Researcher: The target is a RusA family crossover junction endodeoxyribonuclease from Bacillota.

Target sequence: MRNSFFIAMRVPTATHQEHKVSVVHGKPRFYEPPEVKDARQSYMAHLSKYAPREPWQGPIRLEVKFLYRDESLLTEWAWKTTKPDTDNMIKLLKDCMTRTGFWKDDCQVVSEQVEKFYSRDHEGVYIVVRTLA

Starting nanobody, numbered sequentially along the chain: QVQLQESGGGLVQAGGSLRLSCAASGRIDDAYIMGWYRQAPGKERELVATITGDGITIYADSVRGRFTIARDNAKNTVYLQMNSLNPEDTAVYYCNALDLGADRLPDGGYWGQGTQVTVSS

Structure prediction before any mutation:
Amino acid sequence: MRNSFFIAMRVPTATHQEHKVSVVHGKPRFYEPPEVKDARQSYMAHLSKYAPREPWQGPIRLEVKFLYRDESLLTEWAWKTTKPDTDNMIKLLKDCMTRTGFWKDDCQVVSEQVEKFYSRDHEGVYIVVRTLA
Amino acid sequence: QVQLQESGGGLVQAGGSLRLSCAASGRIDDAYIMGWYRQAPGKERELVATITGDGITIYADSVRGRFTIARDNAKNTVYLQMNSLNPEDTAVYYCNALDLGADRLPDGGYWGQGTQVTVSS
Repeated sequence: MRNSFFIAMRVPTATHQEHKVSVVHGKPRFYEPPEVKDARQSYMAHLSKYAPREPWQGPIRLEVKFLYRDESLLTEWAWKTTKPDTDNMIKLLKDCMTRTGFWKDDCQVVSEQVEKFYSRDHEGVYIVVRTLA
Repeated sequence: QVQLQESGGGLVQAGGSLRLSCAASGRIDDAYIMGWYRQAPGKERELVATITGDGITIYADSVRGRFTIARDNAKNTVYLQMNSLNPEDTAVYYCNALDLGADRLPDGGYWGQGTQVTVSS
């Protein structure tokens, strides 16, 4: 089985590894940067439209393209060679895909391809999910 | 392979309306971003409006509030309703189907041949 879709949303530039520490009620507390919190909420809303009725079973291949809009590009597309790192970006997305019910556990993702781009016209996340068995 | 055919262009007076249609051959799934672009003589092609498979729309600032993009998946067709037209809207309008599935930098996707819209004062 194969499902591909594009979700139009602001792609975060902050990641899970950028948790901040503050003092709340006199105690240190880790908290999620607001940009990451907003991205998680956006992912949950968008992904719920595409999640299967029942979690997929067995091994999965995941392909992801992150598009950051940059209206100043001289070309329509360019590789994004700046932070955040792809492993940090995919971590948040896979957590949200697990929570919305694409699979039972992200350990089922045995193969993945992650790319990030600047786009002159588009911002969002392109996703392909395939069952391998 | 997707082929796109625009229709509905023509000559219209300022303040008037036109509806462009773009019929796609071949299946357009939820992964395609459909759009309208325009190019006036001597200018670069510019984005007018896009729509995702689940209906999220983006408009250029110059057309927001006047133009509406819509997608009819059953007819495999995308529309651009253009209201309150002014002479600055005069251009060739192109339909685009963006396929993000390429292994490298996404290409520009599939393009129609264009349809002329001329707005007279």

Modeller: All structures and binding outcomes here are computed predictions, not measurements.

Researcher: Do p.Arg104Pro and p.Gly109Trp, both in CDR3, tend to improve or spoil binding?

Modeller: They are predicted to improve it. Binder position 104 makes no lasting contact either way. Gly109 made none, but tryptophan lays its broad ring against target Glu76 and His122. That added surface plausibly outweighs binder Leu98 and Leu105 leaving target Trp77, though proline may also help by stiffening the loop. This variant becomes the current lead.

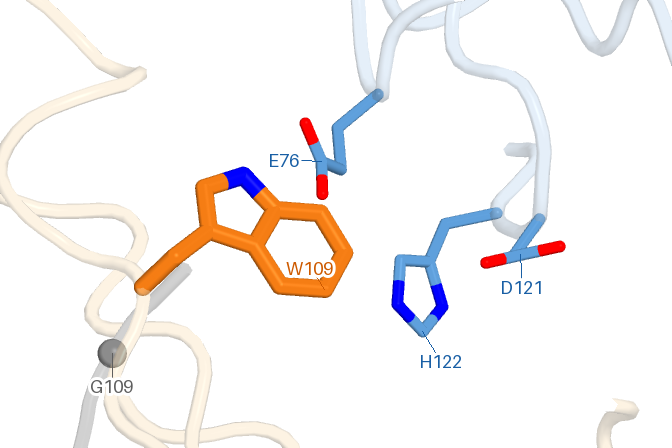
The p.Gly109Trp swap beside target Glu76, Asp121 and His122, with the old side chain gray, the new one orange and target residues blue. Dashes in these pictures mark polar contacts in a single prediction; some don't hold up in repeat predictions, and the text doesn't count them.

Researcher: Which binds more tightly, the current lead or a variant with p.Ala31Glu in CDR1 and p.Leu100Asn in CDR3?

Modeller: The lead, by a wide predicted margin; the variant cannot be placed reliably. Binder Ala31 rested on target Tyr126, while Leu100 nestled against target Phe6 and Tyr126 and hydrogen-bonded through its backbone to target Lys65. Charged or polar replacements probably suit that aromatic patch poorly.

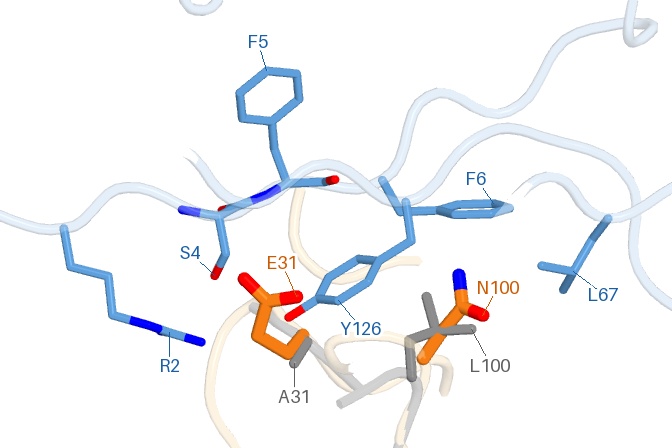
The p.Leu100Asn and p.Ala31Glu swaps, overlaid on the earlier pose, near target Phe6, Leu67 and Tyr126.

Researcher: Would you expect p.Ala102Arg with p.Asp103Leu, in CDR3, to destabilise the complex?

Modeller: No, it is likely stabilised. Binder Asp103 sat near target Glu115, a like charge. Leucine removes that repulsion, presses against target Lys65, Trp77 and Phe117, and makes a backbone hydrogen bond to Lys65. Binder position 102 loses its own bond to Lys65, which arginine merely grazes. Leucine looks the likelier contributor, and both swaps carry forward.

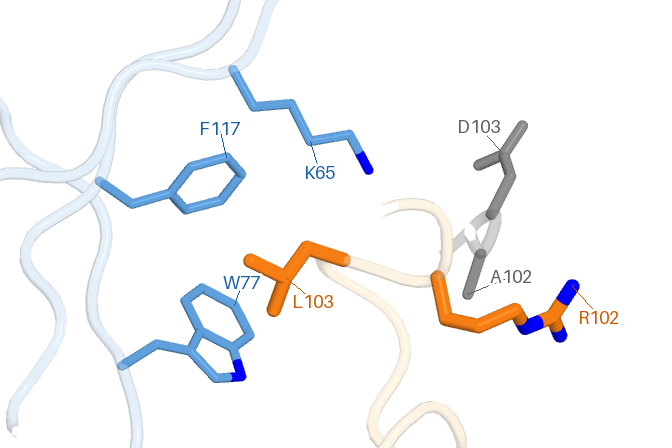
The p.Asp103Leu and p.Ala102Arg swaps by target Lys65, Trp77 and Phe117, with the old binder overlaid on the new pose.

Researcher: Do p.Ile33Val in CDR1 and p.Ile56Gly in CDR2 damage the interface?

Modeller: Yes, binding likely suffers. Valine keeps binder Ile33's contacts with target Phe6 and His122, but glycine all but loses the hold Ile56 had on target Ala8. Despite new bonds elsewhere, binder Asp54 loses its salt bridge to target Lys49, and binder Leu100 its bond to target Lys65. Smaller side chains may loosen the fit, so the lead stays.

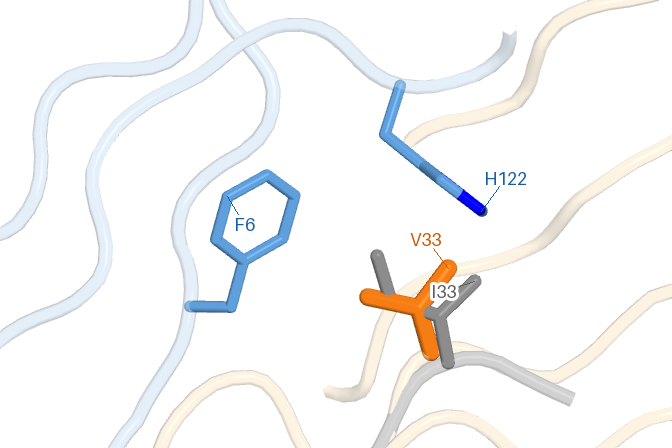
The p.Ile33Val swap beside target Phe6 and His122.

Researcher: Does pairing p.Ile56Val with p.Gly101Pro, in CDR3, improve or spoil binding?

Modeller: The prediction is that it spoils it. Valine still reaches target Ala8. Proline keeps binder Gly101's backbone bond to target Lys65 and adds contact with target Tyr126. However, binder Ala31 leaves target Ser4 and Phe5, and framework Leu47 leaves target Asp121, hinting at a less favorable seating.

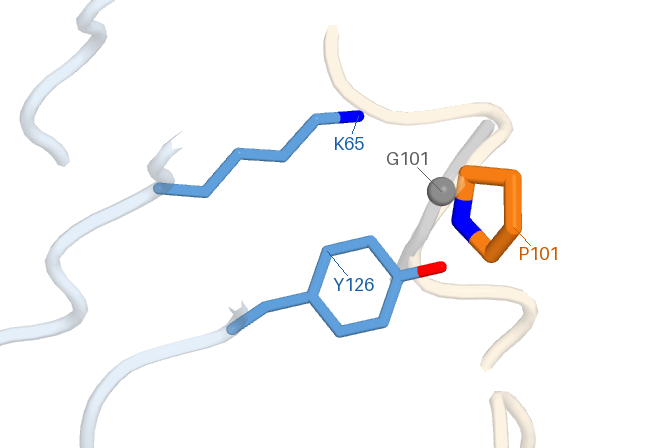
The p.Gly101Pro swap beside target Lys65 and Tyr126.

Researcher: How does a CDR3 variant with p.Leu98Asn and p.Leu103Pro compare with the lead?

Modeller: The lead is expected to bind far more tightly, and the variant has no trustworthy placement. Binder Leu98 lay against target His122, and Leu103 against target Lys65, Trp77 and Phe117. Asparagine is polar, and proline has neither leucine's reach nor a backbone NH, so either could undermine the loop's grip.

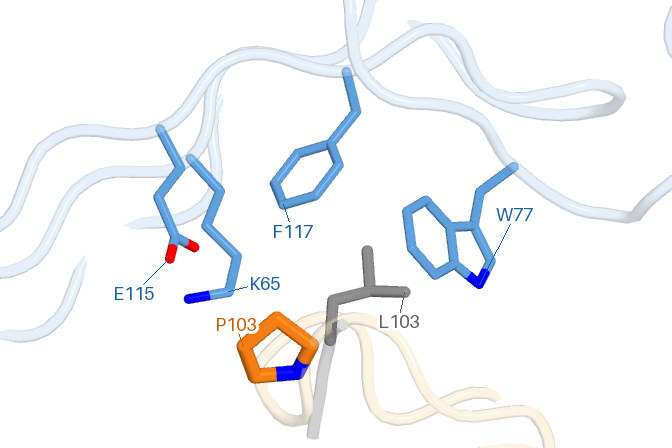
The p.Leu103Pro swap near target Lys65, Trp77, Glu115 and Phe117.

Researcher: Would p.Ile56Thr with p.Gly101Phe destabilise the complex?

Modeller: Yes, it likely would. Threonine still meets target Ala8, and phenylalanine keeps the backbone bond to target Lys65 while adding contact with target Tyr126. Binder Asp54 gains a hydrogen bond to target His46, and binder Ala31 loses target Phe5. These contacts do not clearly explain the decline.

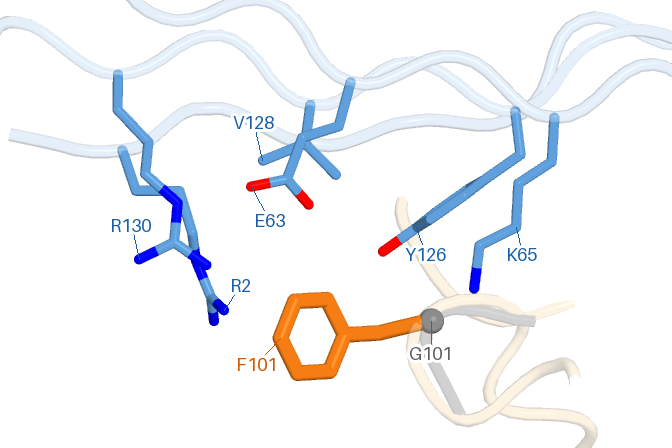
The p.Gly101Phe swap among target Glu63, Lys65, Tyr126 and Val128.

Researcher: Is the interface harmed by p.Thr57Ala in CDR2 together with p.Trp109Gln?

Modeller: Yes, it likely is. Binder position 57 has no lasting contact in either form. Trp109 leaned on target Glu76, whereas glutamine only brushes target Trp77. Binder Leu98 regains that Trp77, but binder Pro104 loses it, and Leu100 leaves target Leu67. The large ring may help support the whole loop.

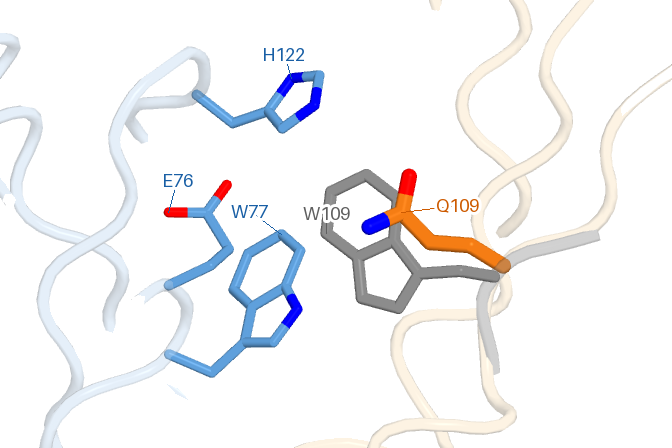
The p.Trp109Gln swap near target Glu76, Trp77 and His122.

Researcher: Do p.Ala31Ser and p.Pro104Arg tend to help or hurt?

Modeller: They hurt predicted binding badly. Serine keeps alanine's contacts with target Ser4, Phe5 and Tyr126. In the lead, binder Pro104 rests on target Trp77 and Trp79. Arginine instead bonds to the Trp77 backbone and lies along Trp79 and target Phe117, while binder Leu103 loses its bond to target Lys65. Proline's rigid ring may have been holding the neighbouring backbone in position.

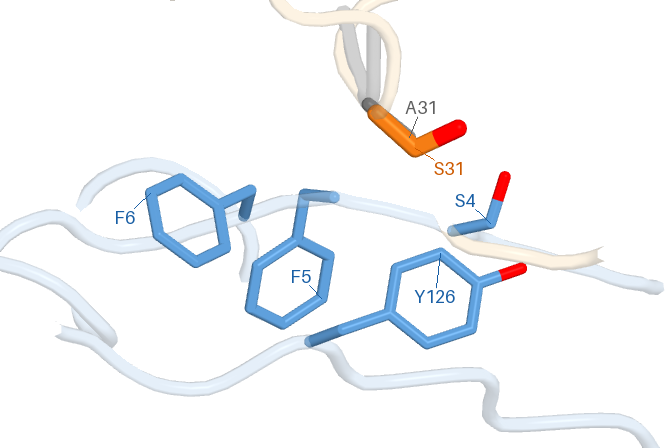
The p.Ala31Ser swap beside target Ser4, Phe5, Phe6 and Tyr126.

Researcher: Which binds better, the lead or a variant with p.Asp54Ile in CDR2 and p.Leu103Gly?

Modeller: The lead is predicted to be far stronger, and no dependable binding arrangement emerges for the variant. Isoleucine cannot replace binder Asp54's salt bridge to target Lys49, and glycine has no side chain to cover target Trp77 and Phe117. Either loss could be responsible.

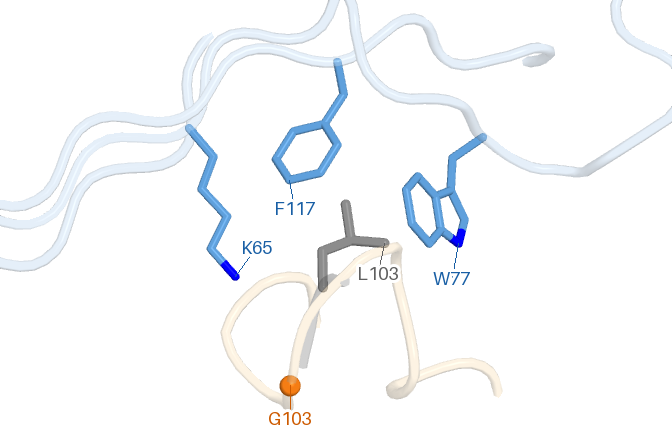
The p.Leu103Gly swap, overlaid on the earlier pose, by target Lys65, Trp77 and Phe117.

Researcher: Would you expect p.Ala31Ser with p.Leu105Gly, in CDR3, to destabilise the complex?

Modeller: No, the models favor a more stable complex. Serine again preserves the contacts with target Ser4, Phe5 and Tyr126. Binder Leu105 had no lasting partner, while glycine forms a backbone hydrogen bond to target Trp77, perhaps because it allows a turn that leucine resists. This variant becomes the lead, and its tolerance of serine points to Arg104 as the earlier problem.

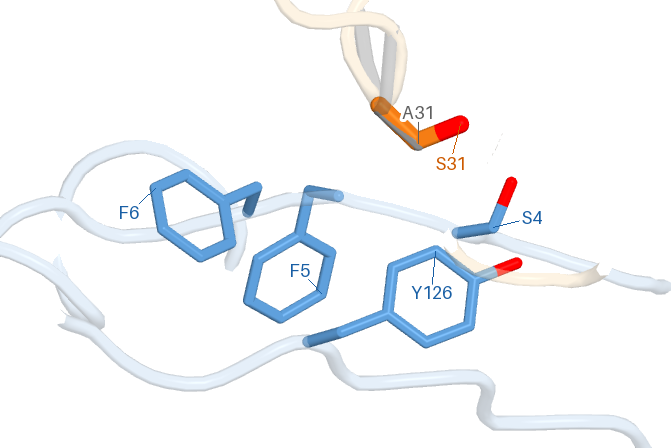
The p.Ala31Ser swap with target Ser4, Phe5, Phe6 and Tyr126 around it.

Researcher: Do p.Asp29Tyr in CDR1 and p.Thr52Gln in CDR2 damage the interface?

Modeller: Yes, predicted binding weakens. Binder Asp29 only skimmed target Ser4, and tyrosine finds no partner. Glutamine trades Thr52's snug contact with target Phe6 for a hydrogen bond to that residue's backbone. Binder Ser31 also leaves target Ser4 and Phe5, so the longer side chain may push the neighbouring loop away.

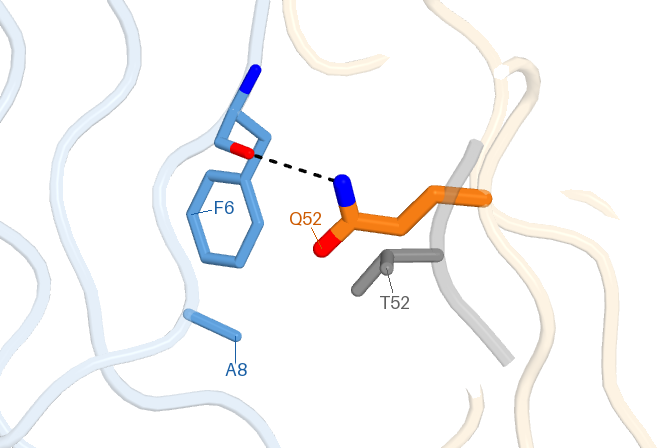
The p.Thr52Gln swap beside target Phe6 and Ala8.

Researcher: Does p.Leu98Ser with p.Pro104Asn improve or spoil binding?

Modeller: It spoils it severely in the prediction. Serine scarcely reaches target His122, which binder Leu98 covered. Asparagine keeps proline's contacts with target Trp77 and Phe117 and bonds to target Lys65, but loses target Trp79. Binder Leu100 and Gly101 both lose their backbone bonds to Lys65, which the new side-chain bond apparently cannot offset.

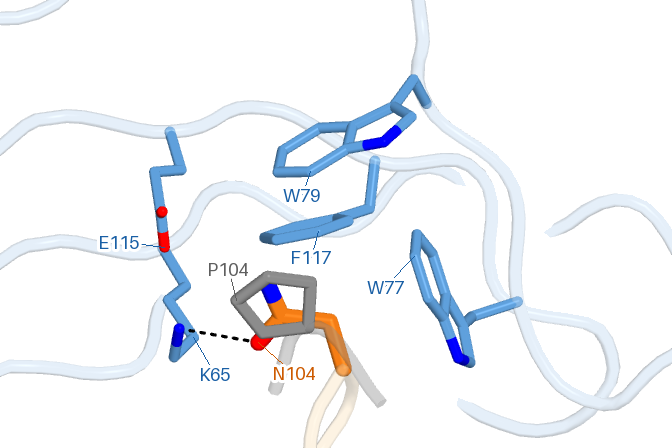
The p.Pro104Asn swap among target Lys65, Trp77, Trp79 and Phe117.

Researcher: Between the lead and a variant with p.Pro104Tyr and p.Trp109Asn, which holds the target more tightly?

Modeller: The lead, by a large computed margin. Tyrosine keeps proline's aromatic partners and hydrogen-bonds to target Glu115. Asparagine bonds to target Glu76 but gives up the tryptophan's broad contact with it and target Trp77. Binder Gly101 and Leu103 lose their bonds to target Lys65, again suggesting a disturbed loop.

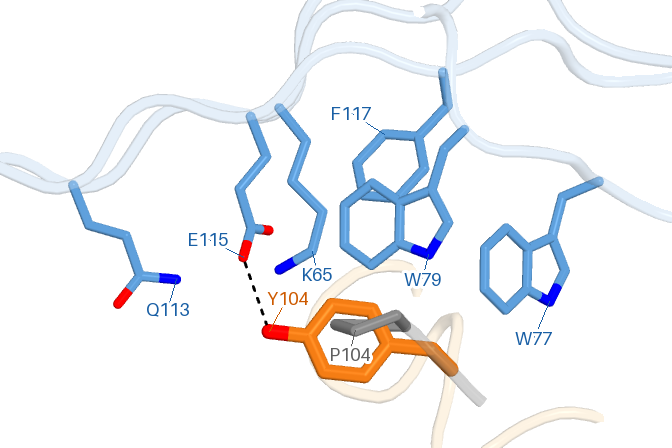
The p.Pro104Tyr swap near target Trp77, Trp79, Glu115 and Phe117.

Researcher: Would p.Gly101Gln with p.Pro104Lys destabilise the complex?

Modeller: Yes, it is likely much less stable. Lysine retains proline's aromatic contacts and adds a salt bridge to target Glu115. Glutamine meets target Tyr126 but loses glycine's backbone bond to target Lys65, and binder Ser31 and Leu47 lose contacts farther off. Loop shape seems to matter more here than an added charge pair.

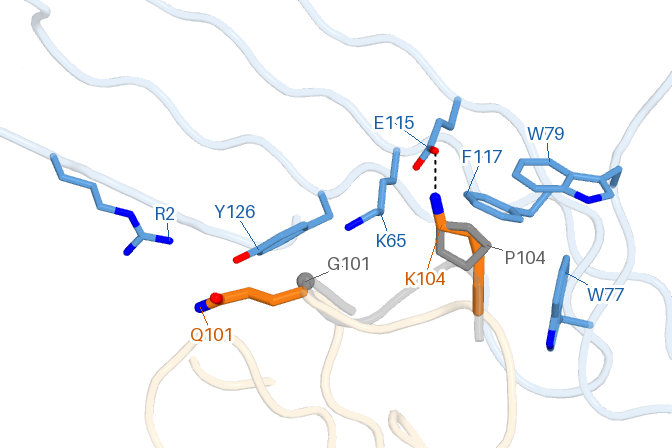
The p.Pro104Lys and p.Gly101Gln swaps near target Lys65, Trp77, Glu115 and Tyr126.

Researcher: Do p.Gly53Ser and p.Ile58Thr, both in CDR2, damage the interface?

Modeller: No, they likely benefit binding. Binder Gly53 had no lasting contact, whereas serine's hydroxyl bonds to Tyr50 on the target's helix. Threonine gives up only Ile58's faint touch on target Arg69. Binder Asp30 also settles against target Phe5 and Tyr50 and pairs backbone to backbone with target Phe6. Serine may help seat both loops, though its effect is not isolated. Both swaps are kept.

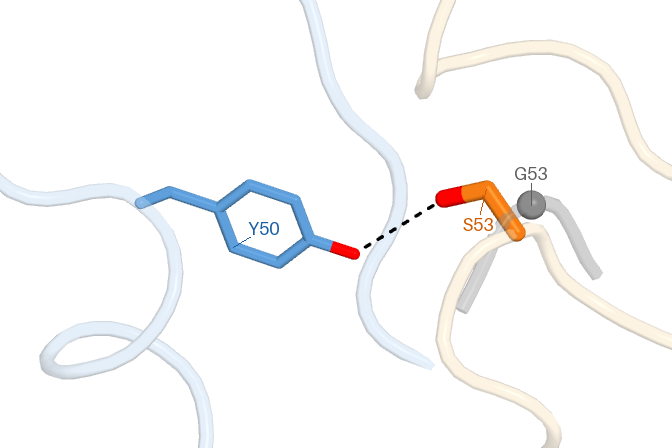
The p.Gly53Ser swap beside target Tyr50.

Researcher: Which design is best overall?

Modeller: That variant, which is predicted to bind far better than the start, with a confidently modelled interface. It carries p.Ala31Ser, p.Gly53Ser, p.Ile58Thr, p.Ala102Arg, p.Asp103Leu, p.Arg104Pro, p.Leu105Gly and p.Gly109Trp.

Final sequence: QVQLQESGGGLVQAGGSLRLSCAASGRIDDSYIMGWYRQAPGKERELVATITSDGITTYADSVRGRFTIARDNAKNTVYLQMNSLNPEDTAVYYCNALDLGRLPGPDGWYWGQGTQVTVSS

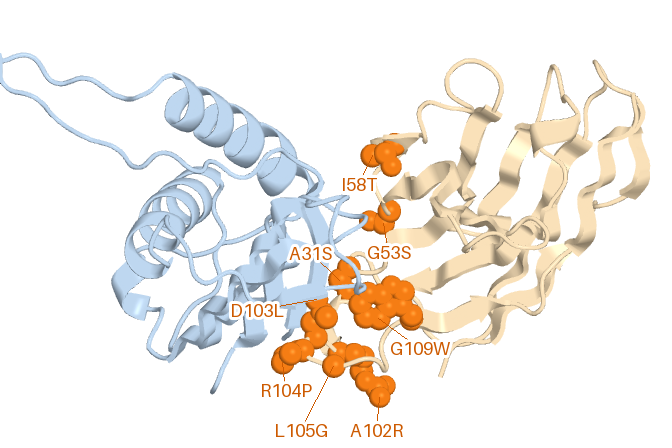
The whole final complex, with the target pale blue, the binder pale orange and side chains that differ from the start as orange spheres.

Researcher: What does this target want from a binder?

Modeller: The predictions favor a CDR3 that covers the target's aromatic strand residues while hydrogen-bonding through its backbone to target Lys65 and Trp77. In the binder, that means leucines at 98, 100 and 103, proline at 104, glycines at 101 and 105, and tryptophan at 109.

They also favor a small binder residue at 31, Ile33 and Thr52 against target Phe6, and Ile56 against target Ala8. Polar groups suit the edges: binder Ser53 meets target Tyr50, binder Asp54 meets target Lys49, and framework Tyr37 meets target Asp121.

Because swaps came in pairs, individual credit remains an inference. Still, the predictions argue against an acid at binder position 103, shrinking or polarising those leucines, and trading Pro104 or the backbone bonds to target Lys65 for extra side-chain contacts.